User: A leucine near the N terminus of my target meets the starting binder with both its side chain and its backbone. The target is a glycine-rich domain-containing protein-like sequence from Candidatus Synechococcus spongiarum, possibly a single domain, and the design is a 71-residue minibinder.

Target: MAERRLWILSELDLEPIIVKAMDTEEGHGWALDFACRVSREYRRFLILCLENPDDPVVPSSLVDDFWHLHILDTQKYAEDCDRCFGEMLHHFPYFGMRGDDDAANLRKAWLKTLSLYQSTFGEAAPAKLWPHSNRCPNCGRRCNSVHGQGSESLFDERRPGLVDLQLDPVGTDIALVTAK

Starting design: SFENMTLDEQAEYFQFLLKRHRYEVRHHGHGGHSEEKKELLEELRELLVEGFANGEADQAKIDKIMEKLRQ

Predicted starting complex, target first:
């Protein structure tokens, strides 16, 4: 635990991911000092995952954007995860997308994550780098509910389907087959 | 001042020291000076691991190593 925390804070090399995050075409176009600040919060996110293996730790949208770029370098990400955790840190990209109950569970997991941040680092997560997910412009169109973590893991690994969005996949499939 | 830094902040500063050492080795090569710095950085690493494990840094030993690294 102590060696892994030190490795995450001081030895994990995030410079390639910072370079990618600064790229305007395939990254986020971030200025260097902003990318460095997000990378610091990303290291703290990894520490929260390391020390709270039974919690669905939810990054801010900015930390999540950085995390996506790390995942894209799959060989480095696998090596870094092995060093950080001894296992893969999986990203579940559908949390909050599986109906109103799931959106509410995401909000509760988010609030739990902010509480863990405070207890772990002795300070509140900086609001500019951990913006409030349900009220930020980047939360998407359905991020307006609260999810609970106190009723055991309502976070399950079921991937969503079009029925979770109340869409008709049969009608769509017919249209694709008949187009031409 | 290191006496005002938390263990986490000291570890973040240690990242800077590792990057600077790596840059110096790349541009000036290996030598007695770089081997001396490498040994000090390994000692600092062990003190930081101990600090995290114990919940408390050995600040006197850390300060000694930091003084030598500034030279």
């Amino acid at each position: 635990m102590a060696e892994r925390r030190l490795w995450i804070l001081s030895e994990l090399d995030l410079e390639p991911i910072i370079v990618k995050a600064m790229d305007t075409e395939e990254g986020h176009g971030w200025a260097l000092d902003f990318a460095c600040r997000v990378s610091r919060e990303y290291r703290r996110f990894l520490i929260l995952c390391l020390e709270n293996p039974d919690d669905p730790v939810v990054p801010s949208s900015l930390v999540d954007d950085f995390w996506h770029l790390h995942i894209l370098d799959t060989q480095k990400y696998a090596e870094d995860c092995d060093r950080c955790f001894g296992e893969m840190l999986h990203h579940f990209p559908y949390f909050g997308m599986r109906g109103d109950d799931d959106a509410a569970n995401l909000r509760k997991a988010w609030l739990k994550t902010l509480s863990l941040y405070q207890s772990t680092f002795g300070e509140a997560a900086p609001a500019k780098l951990w913006p409030h997910s349900n009220r930020c412009p980047n939360c998407g169109r359905r991020c307006n509910s609260v999810h609970g973590q106190g009723s055991e893991s309502l976070f399950d690994e079921r991937r969503p389907g079009l029925v979770d969005l109340q869409l008709d996949p049969v009608g769509t499939d017919i249209a694709l087959v008949t187009a031409k | 001042s290191f006496e005002n830094m938390t263990l986490d902040e000291q570890a973040e500063y240690f990242q800077f020291l590792l990057k600077r050492h790596r840059y110096e080795v790349r541009h000036h090569g290996h030598g007695g000076h770089s081997e001396e710095k490498k040994e000090l950085l390994e000692e600092l690493r062990e003190l930081l691991v101990e600090g995290f494990a114990n919940g408390e840094a050995d600040q006197a030993k850390i300060d000694k190593i930091m003084e030598k690294l500034r030279q």

How do they fit together?

Advisor: That leucine is target L9, which forms a hydrophobic patch with L6 on a helical stretch. Binder helices 1 and 2 cover it, and salt bridges to target E3, R5, E11, E15 and R40 surround it. Every structure and outcome here comes from computational prediction, with no binding measurements behind it.

User: What does F52N, in binder helix 2, do?

Advisor: It is far inferior to the starting design by the score. Binder F52 lies against target A2, R5, L6 and L9, while the asparagine variant cannot be placed reliably. A small polar amide is probably poor cover for those leucines. The start remains the incumbent, meaning the best design so far.

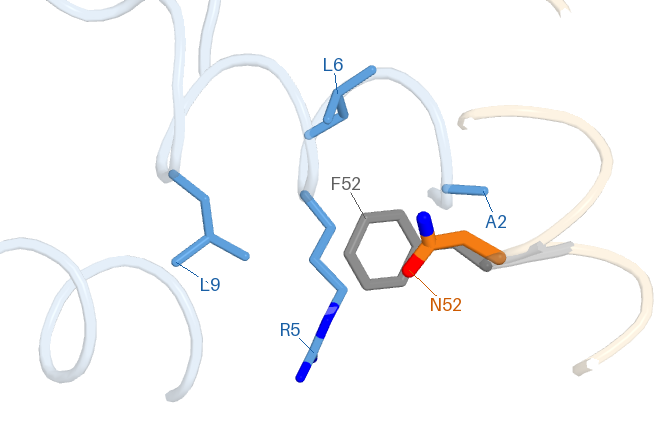
F52N is shown with target A2, R5, L6 and L9, with the old side chain gray, the new one orange and target residues blue. Throughout, dashed lines are the polar contacts of just the one model drawn; a bond that most other predictions lack is treated as absent in the text.

User: And L48V, a turn earlier in that helix?

Advisor: By the score, this trial is far inferior too. Binder L48 rests on target L6, and with valine no dependable arrangement emerges. Valine is still hydrophobic, but it is shorter and less suited to helices, so it may fail to reach L6.

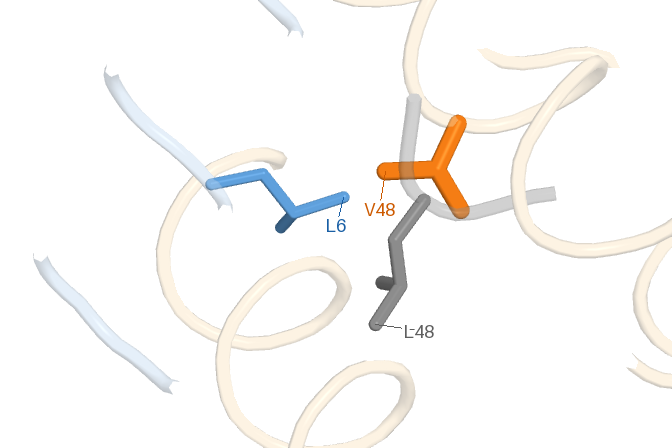
L48V appears beside target L6.

User: How does F52Y fare?

Advisor: It is about level with the incumbent by the score, so F52 stays. Tyrosine keeps the contacts with target A2, R5 and L6 but drops L9. Its ring apparently preserves enough packing, with no evident benefit from the hydroxyl.

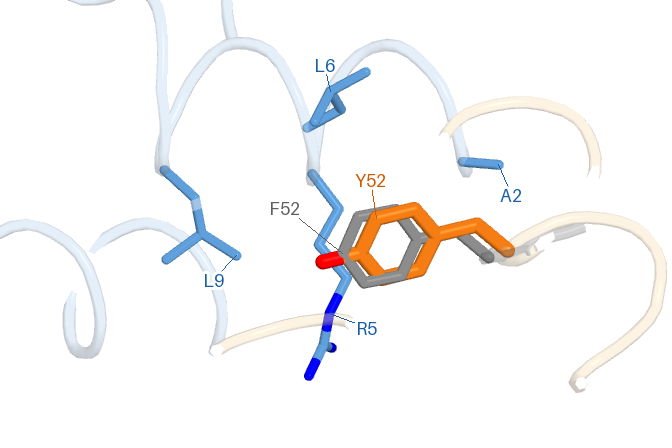
Target A2, R5, L6 and L9 are drawn around F52Y.

User: What about V49L, also in helix 2?

Advisor: V49L is superior by the score and becomes the incumbent. Valine touches target E3 and L6, whereas leucine touches A2 and E3. The longer side chain may fit more snugly against the beginning of the target helix.

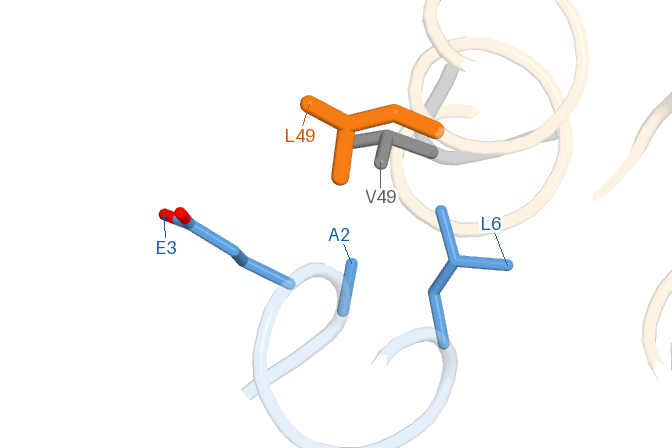
V49L is shown with target A2, E3 and L6.

User: In helix 1, what comes of E12T?

Advisor: The change is inferior by the score and is dropped. Binder E12 forms a salt bridge with target R40, while threonine only grazes target L9. Losing the charge pair is the likely cost, since threonine is short and neutral.

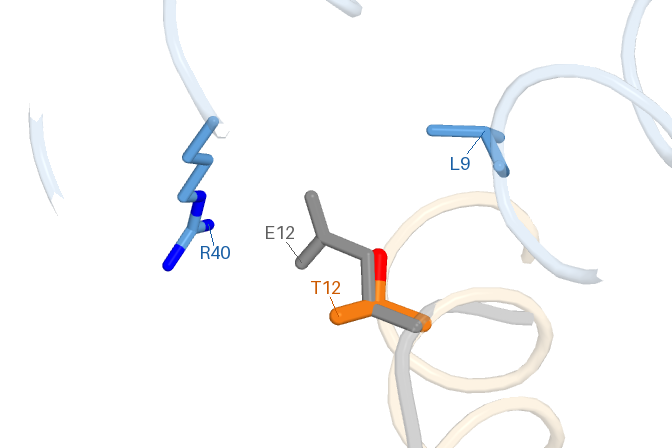
E12T appears with target L9 and R40.

User: Suppose the change is F52W?

Advisor: By the score, tryptophan is inferior, and the incumbent holds. It touches target A2, R5, L6 and L9, just as phenylalanine does. Elsewhere, binder L49 gains target L6, but binder K19 loses its packing against target E15. Binder R45 loses its bridge to target E3, along with a like-charge approach to target R83. The bigger ring may shift the whole binder.

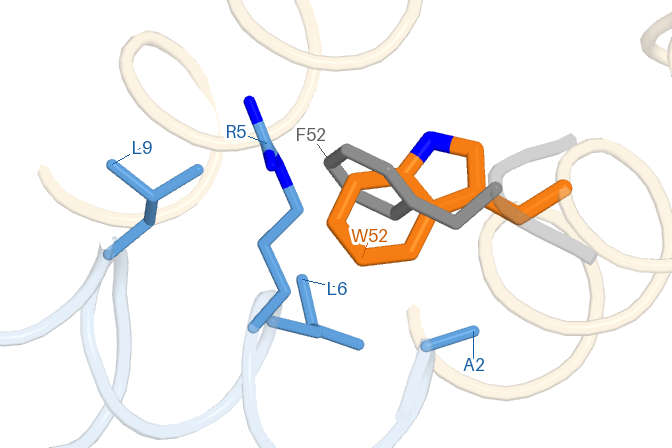
F52W is drawn among target A2, R5, L6 and L9.

User: What happens with A11E in helix 1?

Advisor: It comes out far inferior by the score. Binder A11 sits against target L9, and the variant has no trustworthy placement. Glutamate probably brings too much bulk and charge to a close hydrophobic contact.

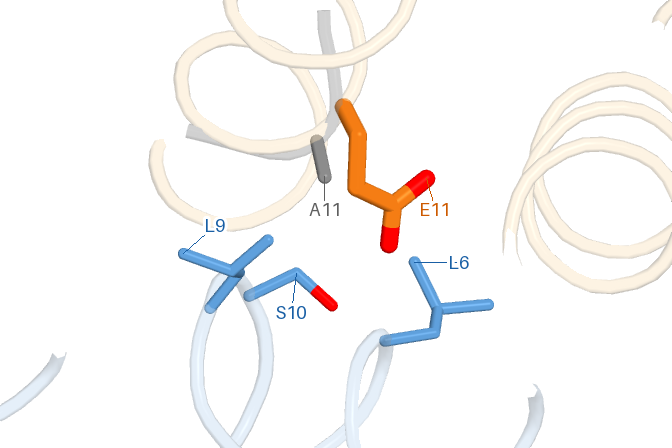
A11E is overlaid on the incumbent's pose near target L6, L9 and S10.

User: And K19Y, farther along that helix?

Advisor: The score marks it as far inferior. Binder K19 both lies against target E15 and pairs with its charge. Tyrosine cannot make that salt bridge, which may be why the prediction no longer settles on a complex.

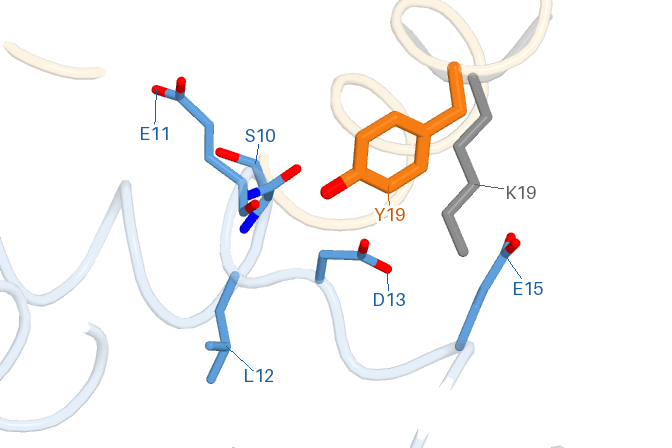
K19Y is overlaid on the incumbent's pose beside target S10, E11, L12, D13 and E15.

User: How about F14E in helix 1?

Advisor: This trial is far inferior by the score. In the incumbent, binder F14 leans on target S10, but with glutamate the docking is uncertain. The position probably needs a nonpolar side chain, whether to cover the target or to support the binder's own fold.

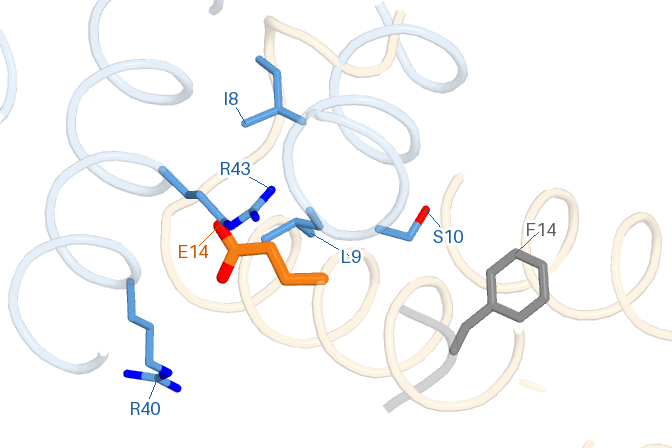
F14E is superimposed on the incumbent's pose with target I8, L9, S10, R40 and R43.

User: What does the neighboring change Q15E give?

Advisor: A far inferior design by the score. Binder Q15 hydrogen-bonds to target R43 and the backbone of L9, and touches S10. The variant's contacts cannot be read with confidence. Glutamate might seem a good partner for R43, but it cannot donate a hydrogen bond to a backbone carbonyl, and that may matter more.

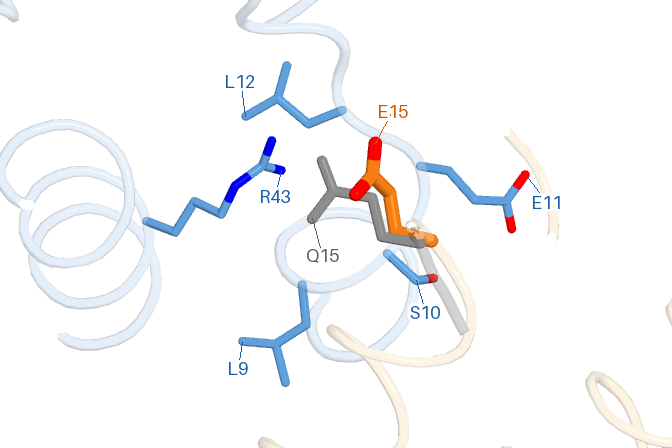
Q15E is overlaid on the incumbent's pose with target L9, S10, E11, L12 and R43.

User: What about A11L+A53L, with a change in each helix?

Advisor: Together they are far inferior by the score. Binder A11 contacts target L9 and binder A53 just brushes target A2, while the variant finds no convincing position. Crowding at L9 is plausible, but this trial cannot assign the loss to either leucine.

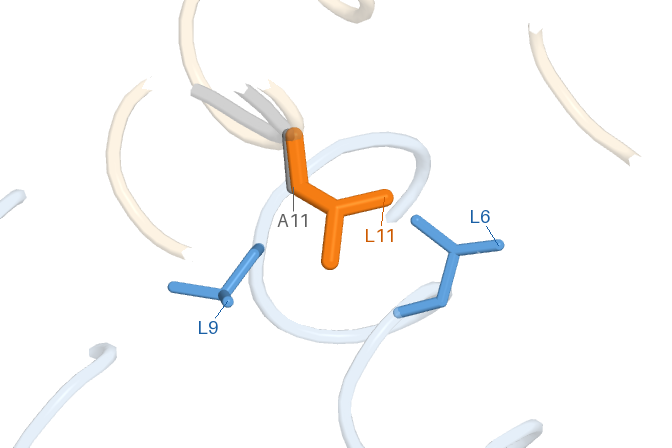
A11L is superimposed on the incumbent's pose beside target L6 and L9.

User: And E12S+K19V, both in helix 1?

Advisor: By the score, the pair is far inferior. It removes the charges that bridge to target R40 and E15, and no reliable complex is predicted. Both losses may contribute, though neither change is tested alone.

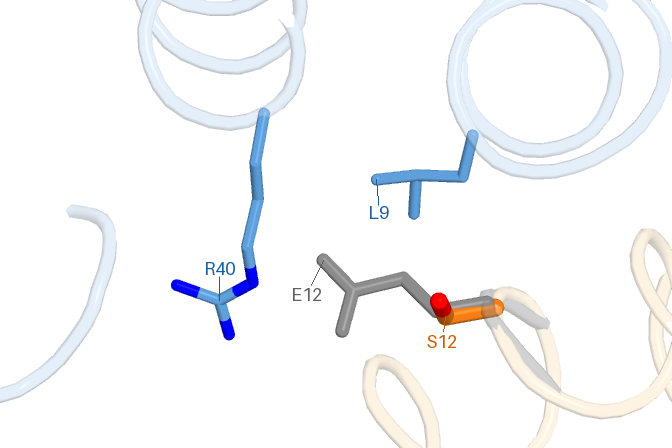
E12S is overlaid on the incumbent's pose near target L9 and R40.

User: How does E12L+L49Q compare with the incumbent?

Advisor: It is far inferior by the score. Binder position 12 gives up the charge facing target R40, and position 49 turns polar where leucine meets target A2 and E3. The resulting placement is too uncertain to interpret, and either change could be responsible.

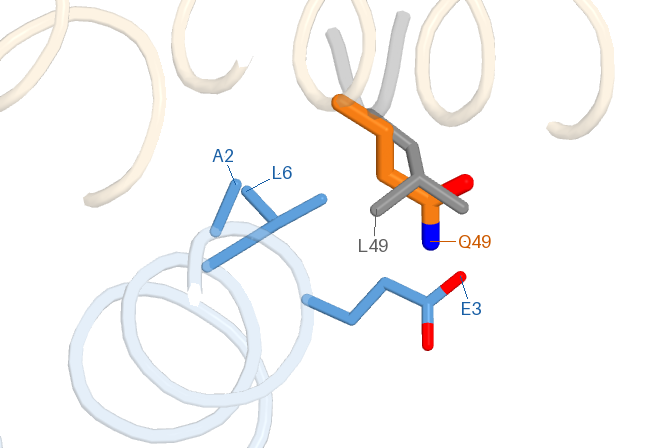
L49Q is shown with target A2, E3 and L6.

User: What does E12W do alone?

Advisor: The score puts it far inferior to the incumbent. A bulky neutral ring replaces the partner of target R40, and the binder has no well-defined position. Since threonine also loses that bridge at less cost, tryptophan's size may add a penalty.

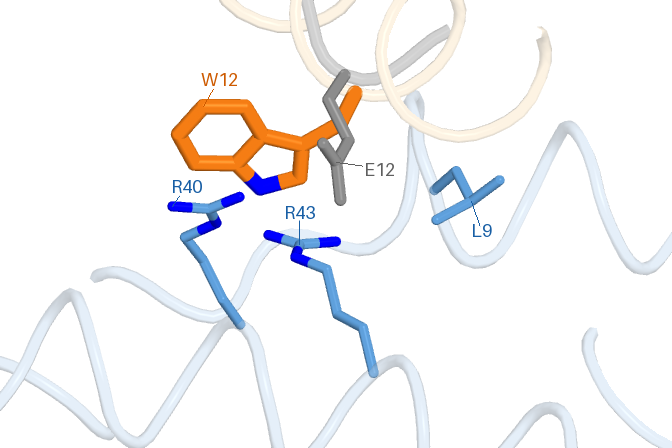
E12W is drawn with target L9, R40 and R43.

User: And L18F, in helix 1?

Advisor: That change proves far inferior by the score. Binder L18 only skims target S10 and E11, yet the phenylalanine variant cannot be docked with confidence. Such light contacts do not explain so large a loss.

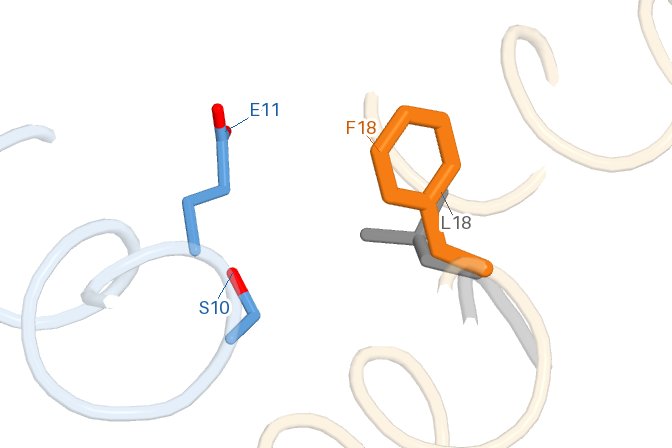
L18F appears beside target S10 and E11.

User: What is the result of E12K?

Advisor: Lysine is far inferior by the score, so the incumbent still carries only V49L. The bridge to target R40 is no longer possible, and no credible arrangement replaces it. Repulsion between lysine and arginine probably compounds the loss.

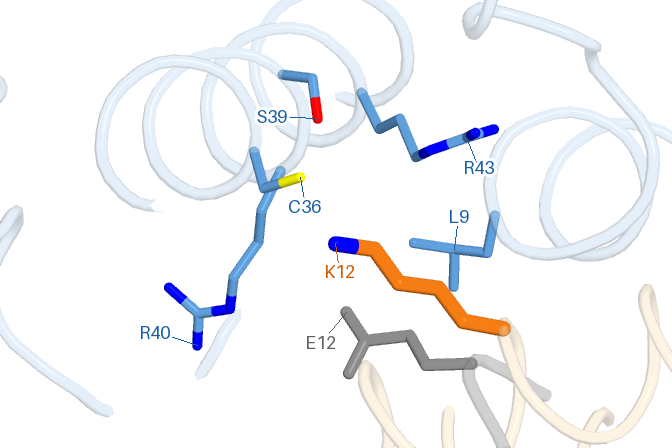
E12K is shown with target L9, C36, S39, R40 and R43.

User: How about Q15R?

Advisor: It is superior by the score and joins V49L in the incumbent. Arginine keeps the hydrogen bond to the backbone of target L9 and the contact with S10. It now lies against target R43 instead of hydrogen-bonding to it, despite their like charges. Binder L18 also gains packing against target E11, and binder R22 forms a salt bridge with that same residue. Glutamine and arginine can both donate to a backbone carbonyl, which may separate them from glutamate, and the added contacts may explain arginine's advantage.

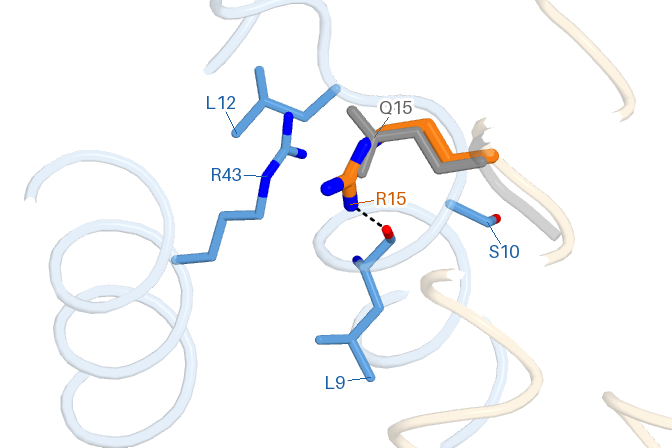
Q15R is drawn with target L9, S10, L12 and R43.

User: What happens with F14L+F52M?

Advisor: By the score, this pair is superior, and both changes are kept. Binder L14 retains the contact with target S10. Binder M52 touches only target L6, where phenylalanine also reaches A2, R5 and L9. Target E11 loses its packing with binder L18 and its bridge with binder R45. These contacts do not account for the gain, and neither change can take the credit alone.

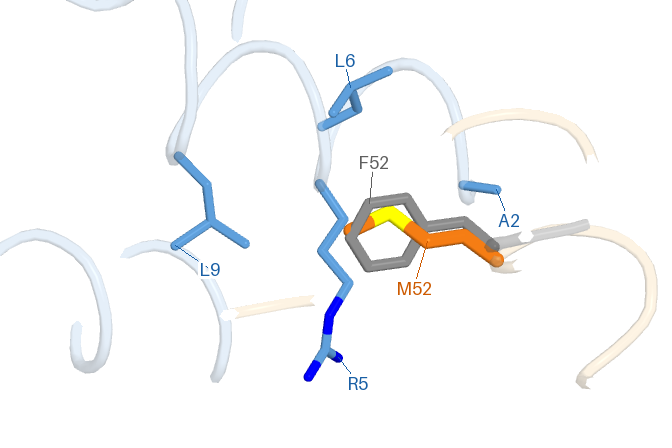
F52M is shown with target A2, R5, L6 and L9.

User: Which design is best overall?

Advisor: The one carrying F14L+Q15R+V49L+F52M. It is far superior to the start by the score, and its interface is predicted with confidence.

Final design: SFENMTLDEQAEYLRFLLKRHRYEVRHHGHGGHSEEKKELLEELRELLLEGMANGEADQAKIDKIMEKLRQ

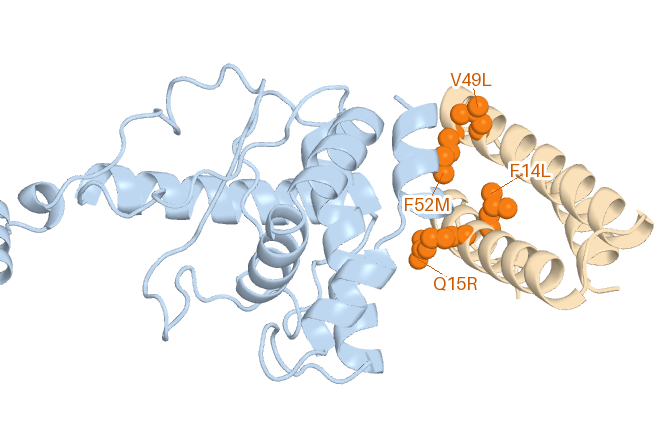
The whole final complex shows the target in pale blue and the binder in pale orange, with side chains that differ from the start as orange spheres.

User: What does this target want from a binder?

Advisor: The predictions favor nonpolar cover for target L6 and L9. Binder L48, L49 and M52 meet L6, with L49 also reaching target A2 and E3, while the small binder A11 sits against L9 and binder L14 against target S10. Aromatic rings are dispensable at binder positions 14 and 52, at least when replaced together by leucine and methionine.

At binder position 15, they favor a hydrogen-bond donor for the backbone of target L9, with arginine the best of those tried. Around the patch they favor complementary charges, with binder E12 facing target R40 and binder K19 facing target E15. Binder D8 and R22 also bridge to target R5 and E11 respectively, though no trial changes them.

For predicted binding, the things to avoid in the binder are glutamate at 11, 14 or 15, loss of the charge at 12 or 19, phenylalanine at 18, the shorter valine at 48, and either a small polar asparagine or a bulky tryptophan at 52.